Tuning an antibody against a haloacid dehalogenase-like hydrolase

The target was a haloacid dehalogenase-like hydrolase from Rubrobacteraceae: MNVFFDIQGTLVCGGRARPHVREVFETLTREGHRVYLWSSGGRAYANSAAALLGVEDLVLECFSKSSYLPVSVDFVVDDYPDLVAMHGGHTVPFFDGDPEDDGLLAALDAVRKAAANGYSPDG

The starting antibody Fv, numbered sequentially along each chain, was: VH: EVQLVQSGAEVKKPGESLKISCKGSGYILNNYFIGWVRQMPGKGLEWMGIININKGRTRYSPSFQGQVTISADKSITTAYLQWSSLKASDTAMYYCARGTFRNLLPYWGQGTLVTVSS VL: DIVMTQTPLSSPVTLGQPASISCRSSQSLLYKDGVTFLSWLQQRPGQPPRLLIYDASNRASGVPDRFSGSGAGTDFTLKISRVEAEDVGVYYCMQNLRLSATFGGGTKVEIK

Co-folded model of the target and the binder:
């Protein structure tokens, strides 16, 4: 699946990385998924976040949420429930900087369940 | 260029069904939504709901939940707005608009005038 | 739902003079990423709405410099620095923070 991650409140808070970002992205890649970032703050912000998180080698491309996308959005990981409802995916709690946060491990489990259940993008 | 072409004006009687359409051009659009907006005669704009055409997923404004059906046929890049039983109070102009994430609406259809009278 | 309140209801202005339209939201339109999700639309007589301003202050493509948006939190303003005849119409603010968007009641701008 093409798995799209939001950045602010999902992967970072005030420049702090959410725990397990690289572990989750490596696992998704090993399991045959394609990892993308997108942001309403734009492509340049998303690219900077991939560098900050140390995951540029695992992210296929960064997008603006407002731009045309040349790939399908199969599964969304986002703290914004309305976006997840419209695309399909997993809503994570807003990341507040807790170093013991496990929200991305729960997101990984949700991707695995979707893949095991025949991951229909119809929602 | 992006264009939204809506179906023609309709004159209907109360109790009749109706399905109007909004056809987009250039739909290889994985992150765009089609929204529907009502404008009653002499009144302002009212958000009705939105659909992801590729997924068929919808979100309705609370005022319109259960009152209309929003649907899509992605093979012809078309969204629909449908009533099972029209009321005279459904007389309005109906616009479709193509939004990106969070209903940023740079593109609008020409509108479909629906007149419901006995 | 987020209630949007516009003032004034009608704004008759002398050609070439400024106009100012206010919009207030019932809750902050600032999203956690620092973006404010307020849009301004223009509807000329007999036409569909047109996007003027997005993210509170950014002009959409093709919108003249005489249009400017400002504000933060819950209070927003659209200004037209010099009203022209083609600016006659109804102006709406819209919150696009939620997928269930809401519009202000509209402000009619006309030449007096």
């Amino acid at each position: 699946m093409n798995v799209f991650f939001d950045i602010q409140g999902t992967l970072v808070c005030g420049g702090r990385a959410r725990p397990h970002v690289r572990e989750v992205f490596e696992t998704l890649t090993r399991e045959g998924h394609r990892v993308y970032l997108w942001s309403s703050g734009g492509r340049a912000y998303a690219n900077s976040a991939a560098a900050l998180l140390g995951v540029e080698d695992l992210v296929l491309e960064c997008f603006s949420k407002s731009s045309y996308l040349p790939v399908s959005v199969d599964f969304v990981v986002d703290d914004y429930p309305d976006l997840v409802a419209m695309h399909g995916g997993h809503t994570v709690p807003f990341f507040d900087g807790d170093p013991e946060d496990d929200g991305l491990l729960a997101a990984l489990d949700a991707v695995r369940k979707a893949a095991a259940n025949g991951y229909s993008p119809d929602g | 260029e992006v264009q939204l072409v809506q179906s023609g004006a309709e004159v209907k009687k109360p109790g009749e069904s109706l399905k109007i359409s909004c056809k987009g051009s250039g739909y290889i659009l994985n992150n765009y939504f089609i929204g529907w907006v009502r404008q009653m005669p002499g009144k302002g704009l009212e958000w009705m709901g939105i659909i992801n055409i590729n997924k068929g997923r919808t979100r309705y404004s609370p005022s319109f939940q259960g009152q209309v059906t929003i649907s899509a046929d992605k093979s012809i890049t078309t969204a629909y707005l449908q009533w099972s039983s029209l009321k005279a109070s459904d007389t309005a102009m109906y616009y479709c608009a193509r939004g990106t994430f969070r209903n940023l609406l740079p593109y609008w259809g020409q509108g479909t005038l629906v007149t419901v009278s006995s | 739902d987020i209630v949007m309140t516009q003032t004034p209801l009608s704004s008759p202005v002398t050609l070439g003079q400024p106009a100012s339209i206010s919009c207030r939201s019932s809750q902050s339109l600032l999203y956690k990423d620092g973006v404010t999700f307020l849009s301004w639309l223009q509807q000329r007589p007999g036409q569909p709405p047109r996007l003027l301003i997005y993210d509170a202050s950014n002009r959409a493509s093709g919108v003249p410099d005489r249009f400017s948006g400002s504000g933060a939190g819950t209070d927003f303003t659209l200004k037209i620095s010099r009203v022209e005849a083609e600016d006659v119409g109804v102006y709406y603010c819209m919150q696009n923070l939620r997928l269930s968007a809401t519009f202000g009641g509209g402000t009619k701008v006309e030449i007096k």

All structures and outcomes here were predicted by a structural model, and none was checked by experiment.

The first step swapped N to L at VH position 31 and R to I at VL position 98. With both in place, the binder appeared to match the starting design in predicted binding. VH N31 had hydrogen-bonded to the backbone of target K65 and rested against target L69, whereas leucine, whose side chain cannot form such a bond, found no stable partner. VL position 98 only grazed the target either way. New contacts from VL V35 and F37 to target S40 may have offset the losses. Neither swap was kept.

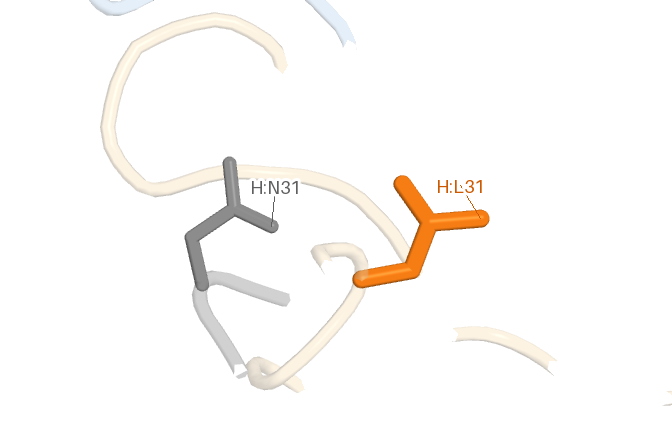
N to L at VH position 31, with the old binder laid onto the new pose, the old side chain gray and the new one orange; target residues, blue in close-ups, are too distant to appear here. Dashes in these pictures mark polar contacts in a single prediction; the description keeps to bonds found in a majority of the models.

The second step changed Y to V at VH position 32 and R to N at VL position 98. I'd call the pair neutral for predicted binding. The valine settled against target Y68, which the tyrosine had only brushed, and the backbone of VL N98 hydrogen-bonded to target Y80. These added contacts brought no clear benefit, so the starting design remained the current lead.

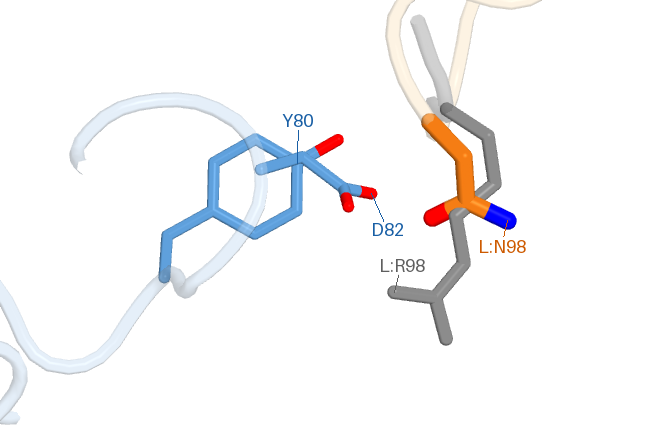
R to N at VL position 98, beside target Y80 and D82.

Next came D to Y at VL position 33. Predicted affinity after this swap was essentially unchanged. The aspartate had touched target Q8 and hydrogen-bonded to S40. The larger tyrosine bonded to target D6, S39 and the backbone of Q8, and reached G41 and Y45. Meanwhile, VH F101 lost contact with target S40 and K65, so a gain in one loop may have been paid for in another. The swap was dropped.

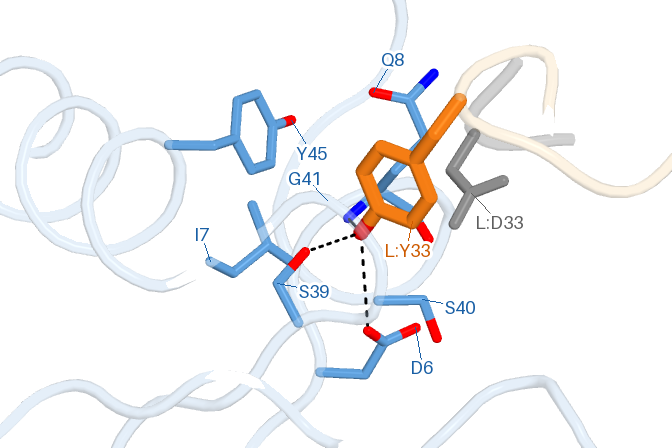
D to Y at VL position 33, among target D6, Q8, S39, S40, G41 and Y45.

The fourth step swapped L to S at VH position 29. With serine, the model suggested, the binder might well grip the target more avidly. Serine preserved the leucine's contact with target Y68 and added a hydrogen bond to the backbone of target L69. Next door, VH N30 gained a backbone-to-backbone bond with that same residue, although VH K55 lost its bond to target H87. A small hydroxyl side chain probably suited this exposed stretch of backbone better than a greasy one. This design became the current lead.

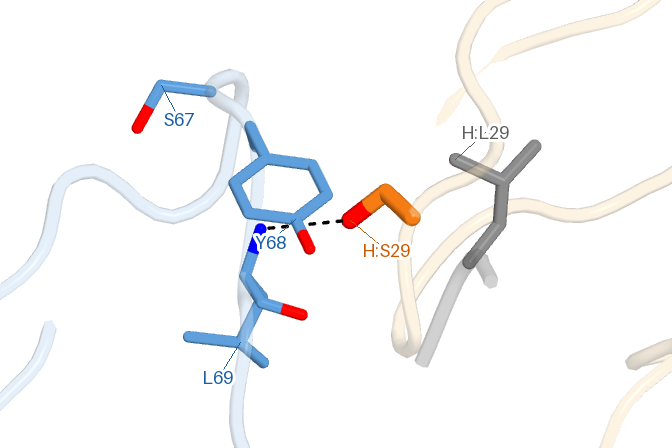
L to S at VH position 29, alongside target S67, Y68 and L69.

The fifth step combined N to Y at VH position 54 with R to T at VH position 102. According to the structural model, the pair left binding about where it was. VH position 54 went from skimming target D122 to having no lasting contact. At VH position 102, a hydrogen bond to target S40 gave way to packing against S40 and S66. It looked like an even trade, and the current lead stood.

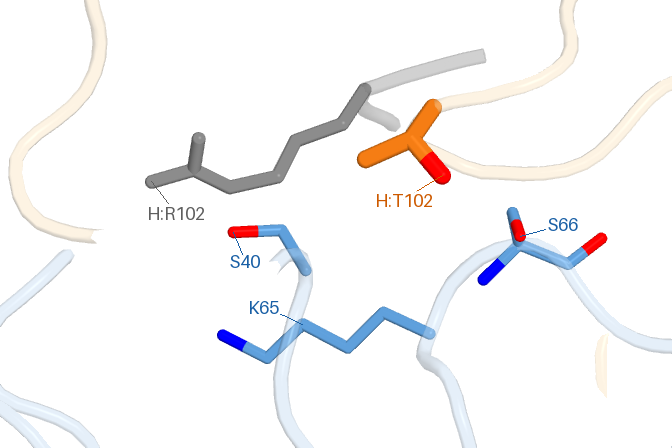
R to T at VH position 102, near target S40, K65 and S66.

The sixth step changed R to V at VH position 59. With valine in place, the binder appeared to equal the current lead in modelled binding. The arginine's salt bridge to target D82 was replaced by nonpolar contact with target M86, and VH T100 slipped off target S66. The position seemed able to use either its acidic or its greasy neighbor. Arginine stayed.

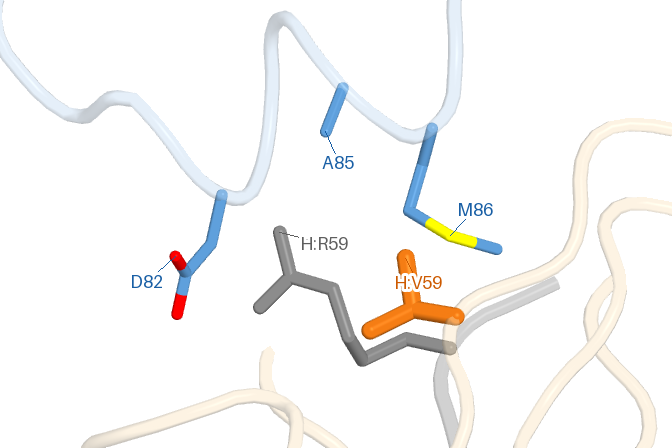
R to V at VH position 59, with target D82, A85 and M86.

Two aromatics followed, N to Y at VH position 30 and I to W at VH position 50. I'd call these neutral for computed binding. The tyrosine kept the backbone-to-backbone bond with target L69 and lay against P70, V71 and S72, but gave up the asparagine's side-chain hydrogen bonds. Tryptophan, for all its bulk, only grazed target M86, as isoleucine had. Neither was carried forward.

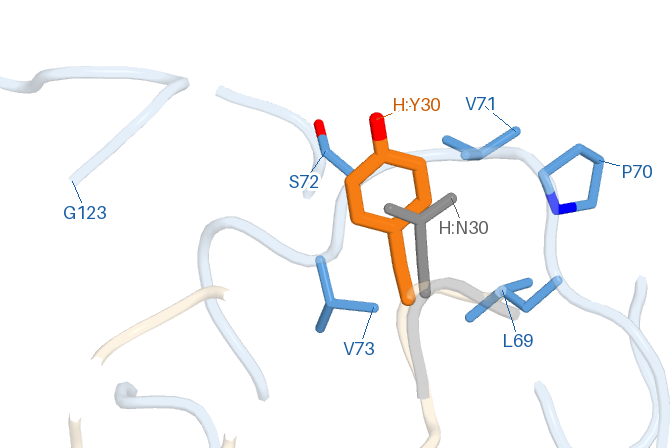
N to Y at VH position 30, along target L69, P70, V71 and S72.

The eighth step swapped N to D at VH position 52 and K to N at VL position 32. Predicted affinity afterward was sharply reduced. VH N52 had hydrogen-bonded to the backbone of target M86, while VL K32 had formed salt bridges with target D6 and D79. The model could not place the new binder reliably, so its contacts were unknown. Losing a hydrogen-bond donor and a positive charge facing two acids was a plausible cause, but the blame could not be divided. Both swaps were discarded.

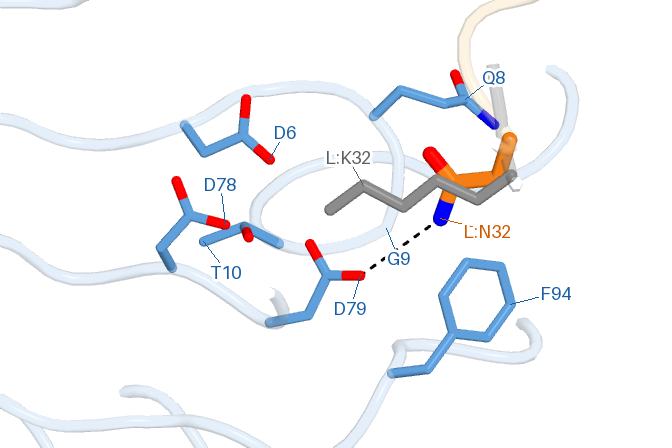
K to N at VL position 32, with target D6, Q8, D79 and F94.

The ninth step made four swaps: I to T at VH position 28, R to I at VH position 57, N to S at VH position 103 and D to E at VL position 33. With these, the model indicated, the binder might well hold the target less avidly. VH I57 still leaned on target M86 and H87 but lacked the arginine's bond to the backbone of A85. VL E33 touched target Q8 without the aspartate's bond to S40, and VH R59 lost its salt bridge to target D82. The other two positions had hardly engaged the target. The missing polar contacts may have outweighed new backbone bonds from VH K55, and the set was rejected.

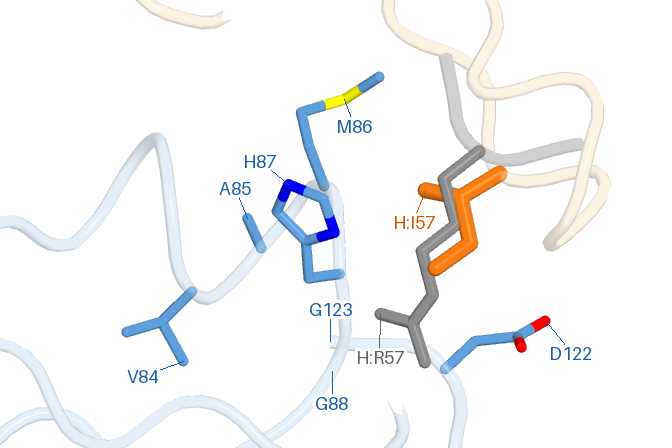
R to I at VH position 57, near target A85, M86 and H87.

The tenth step changed F to R at VH position 101. According to the structural model, this decreased binding. The phenylalanine ring had nestled against target Y80 and L83. Arginine left that hydrophobic patch and lay against target K65, another positive residue, while VL D33 lost its bond to target S40. This lone swap suggested that the site preferred a nonpolar side chain. Phenylalanine was retained.

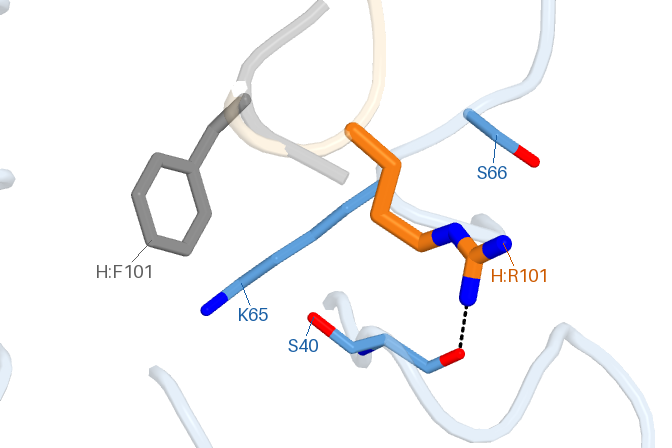
F to R at VH position 101, with the old binder laid onto the new pose and target S40, K65 and S66 drawn.

Then came K to D at VH position 55 and L to Y at VL position 99. With both in place, the binder appeared to fall far short of the current lead in predicted binding. VH K55 had bonded to the backbone of target V73 and touched H87 and D122, and VL L99 had sat against target D82 and M86. No trustworthy arrangement emerged for the new complex. The aspartate may have been repelled by target D122, or the tyrosine may have crowded its site. Neither was kept.

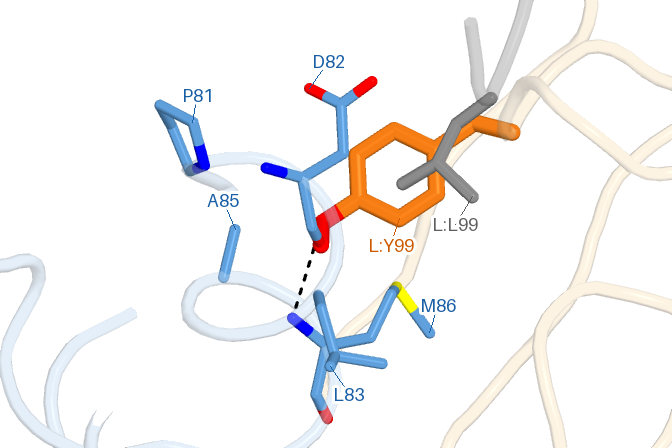
L to Y at VL position 99, beside target D82, L83 and M86.

The twelfth step combined N to Y at VH position 54, R to T at VH position 102, P to E at VH position 106 and D to E at VL position 33. I'd call this set a winner for predicted binding. Where VL D33 had bonded only to target S40, the longer glutamate bonded to S39, S40 and the backbone of G41 and touched Q8 and Y45, despite the nearby negative charge of target D6. VH T102 again met target S40 and S66, while VH Y54 and E106 had no consistent partner, and VH N30 let go of target L69.

Credit was hard to assign. The swaps at VH positions 54 and 102 had been neutral as a pair, VL E33 had been part of a losing set, and only VH E106 was new. The benefit may have depended on the combination. All four entered the current lead.

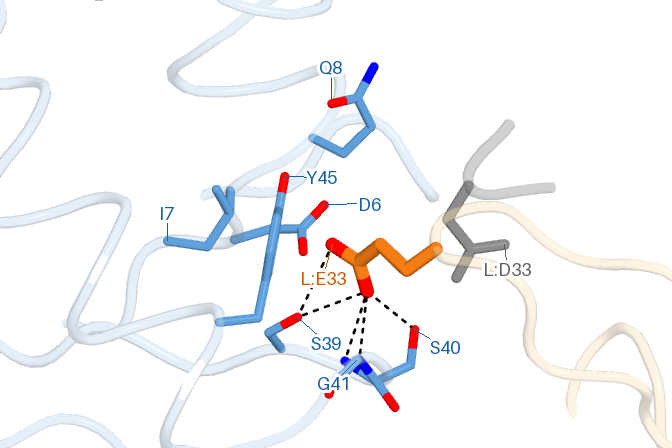
D to E at VL position 33, among target D6, Q8, S39, S40, G41 and Y45.

The next step swapped S to R at VH position 29, R to S at VH position 59, R to W at VL position 98 and L to F at VL position 99. With these, the prediction was that the binder might well attach less avidly. VH position 29 traded its bond to the backbone of target L69 for contact with Y68. Both departing arginines had formed salt bridges with target D82, which neither replacement could do. VL F99 touched the same residues as the leucine. The lost polar contacts were the likeliest explanation, though none was tested alone here, and the current lead stayed.

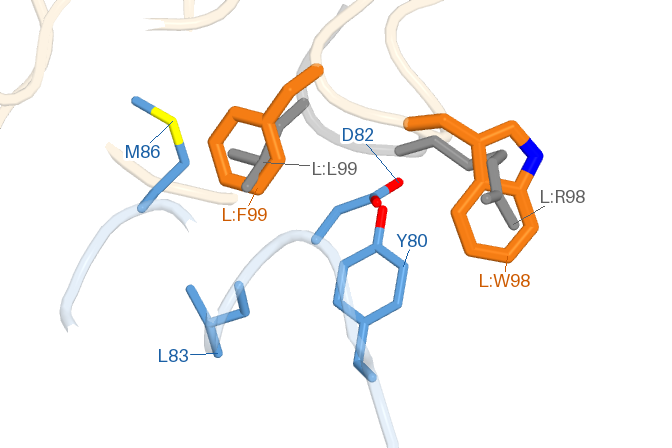
L to F at VL position 99 and R to W at VL position 98, with target Y80, D82, L83 and M86.

The fourteenth step changed T to P at VH position 100 and Y to K at VL position 31. According to the structural model, the pair increased binding. Proline kept the threonine's contact with target S66 and added Y68, whereas the lysine only brushed target S40, giving up the tyrosine's packing on S40 and Y80. Elsewhere, VH N31 shifted its hydrogen bonding from the backbone of target K65 to that of L69 and V71, and VH F101 reached target W38. The rigid proline may have shaped its loop favorably, but its effect could not be separated from the lysine's. Both were kept.

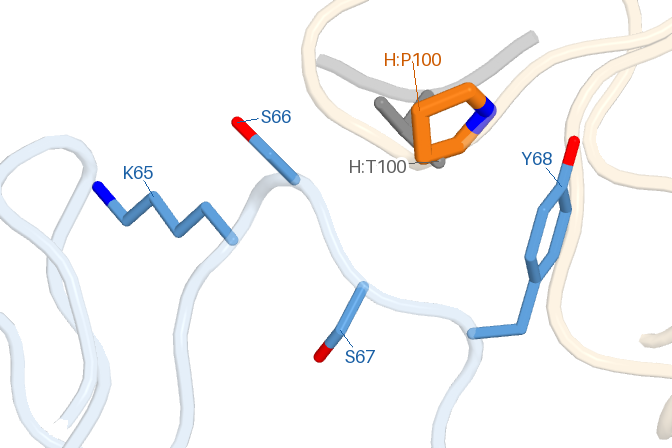
T to P at VH position 100, next to target K65, S66, S67 and Y68.

That design was the best overall, with a confidently modelled interface and far better predicted binding than the start. It carried VH S29, Y54, P100, T102 and E106, plus VL K31 and E33: VH: EVQLVQSGAEVKKPGESLKISCKGSGYISNNYFIGWVRQMPGKGLEWMGIINIYKGRTRYSPSFQGQVTISADKSITTAYLQWSSLKASDTAMYYCARGPFTNLLEYWGQGTLVTVSS VL: DIVMTQTPLSSPVTLGQPASISCRSSQSLLKKEGVTFLSWLQQRPGQPPRLLIYDASNRASGVPDRFSGSGAGTDFTLKISRVEAEDVGVYYCMQNLRLSATFGGGTKVEIK

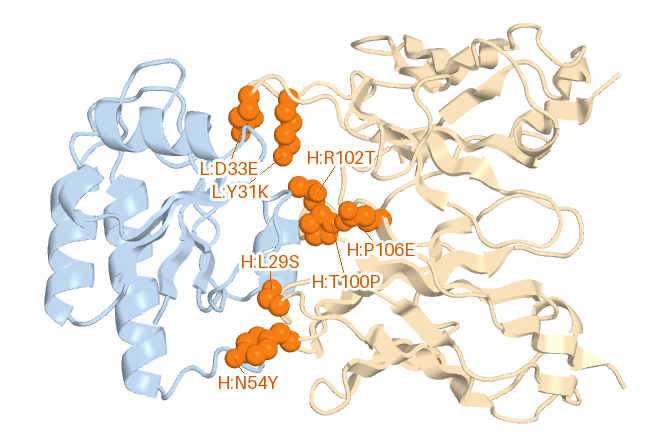
The whole final complex, with the target pale blue, the binder pale orange and side chains that differ from the start as orange spheres.

The predictions favored hydrogen-bond donors facing the target's exposed backbone: VH S29 and N31 at target L69 and V71, and VH N52, K55 and R57 at target A85 to H87. Serine at VH position 29 was the only gain traced to a single swap. They also favored a hydrophobic ring at VH position 101, which ended against target W38, L69 and H87, with VH F33 and I50 covering target M86 and VL L99 meeting target Y80 and L83.

In the favored combination, VH P100 and E106 both ended up on target Y68, and VL E33 lay against target Q8, G41 and Y45. Positive side chains near the target's acids looked worth keeping at VL position 32 and VH positions 55 and 59, though the last tolerated valine. The predictions argued against arginine at VH position 101, against removing several donors or salt bridges at once, and against expecting a bigger side chain to help simply because it touched more of the target.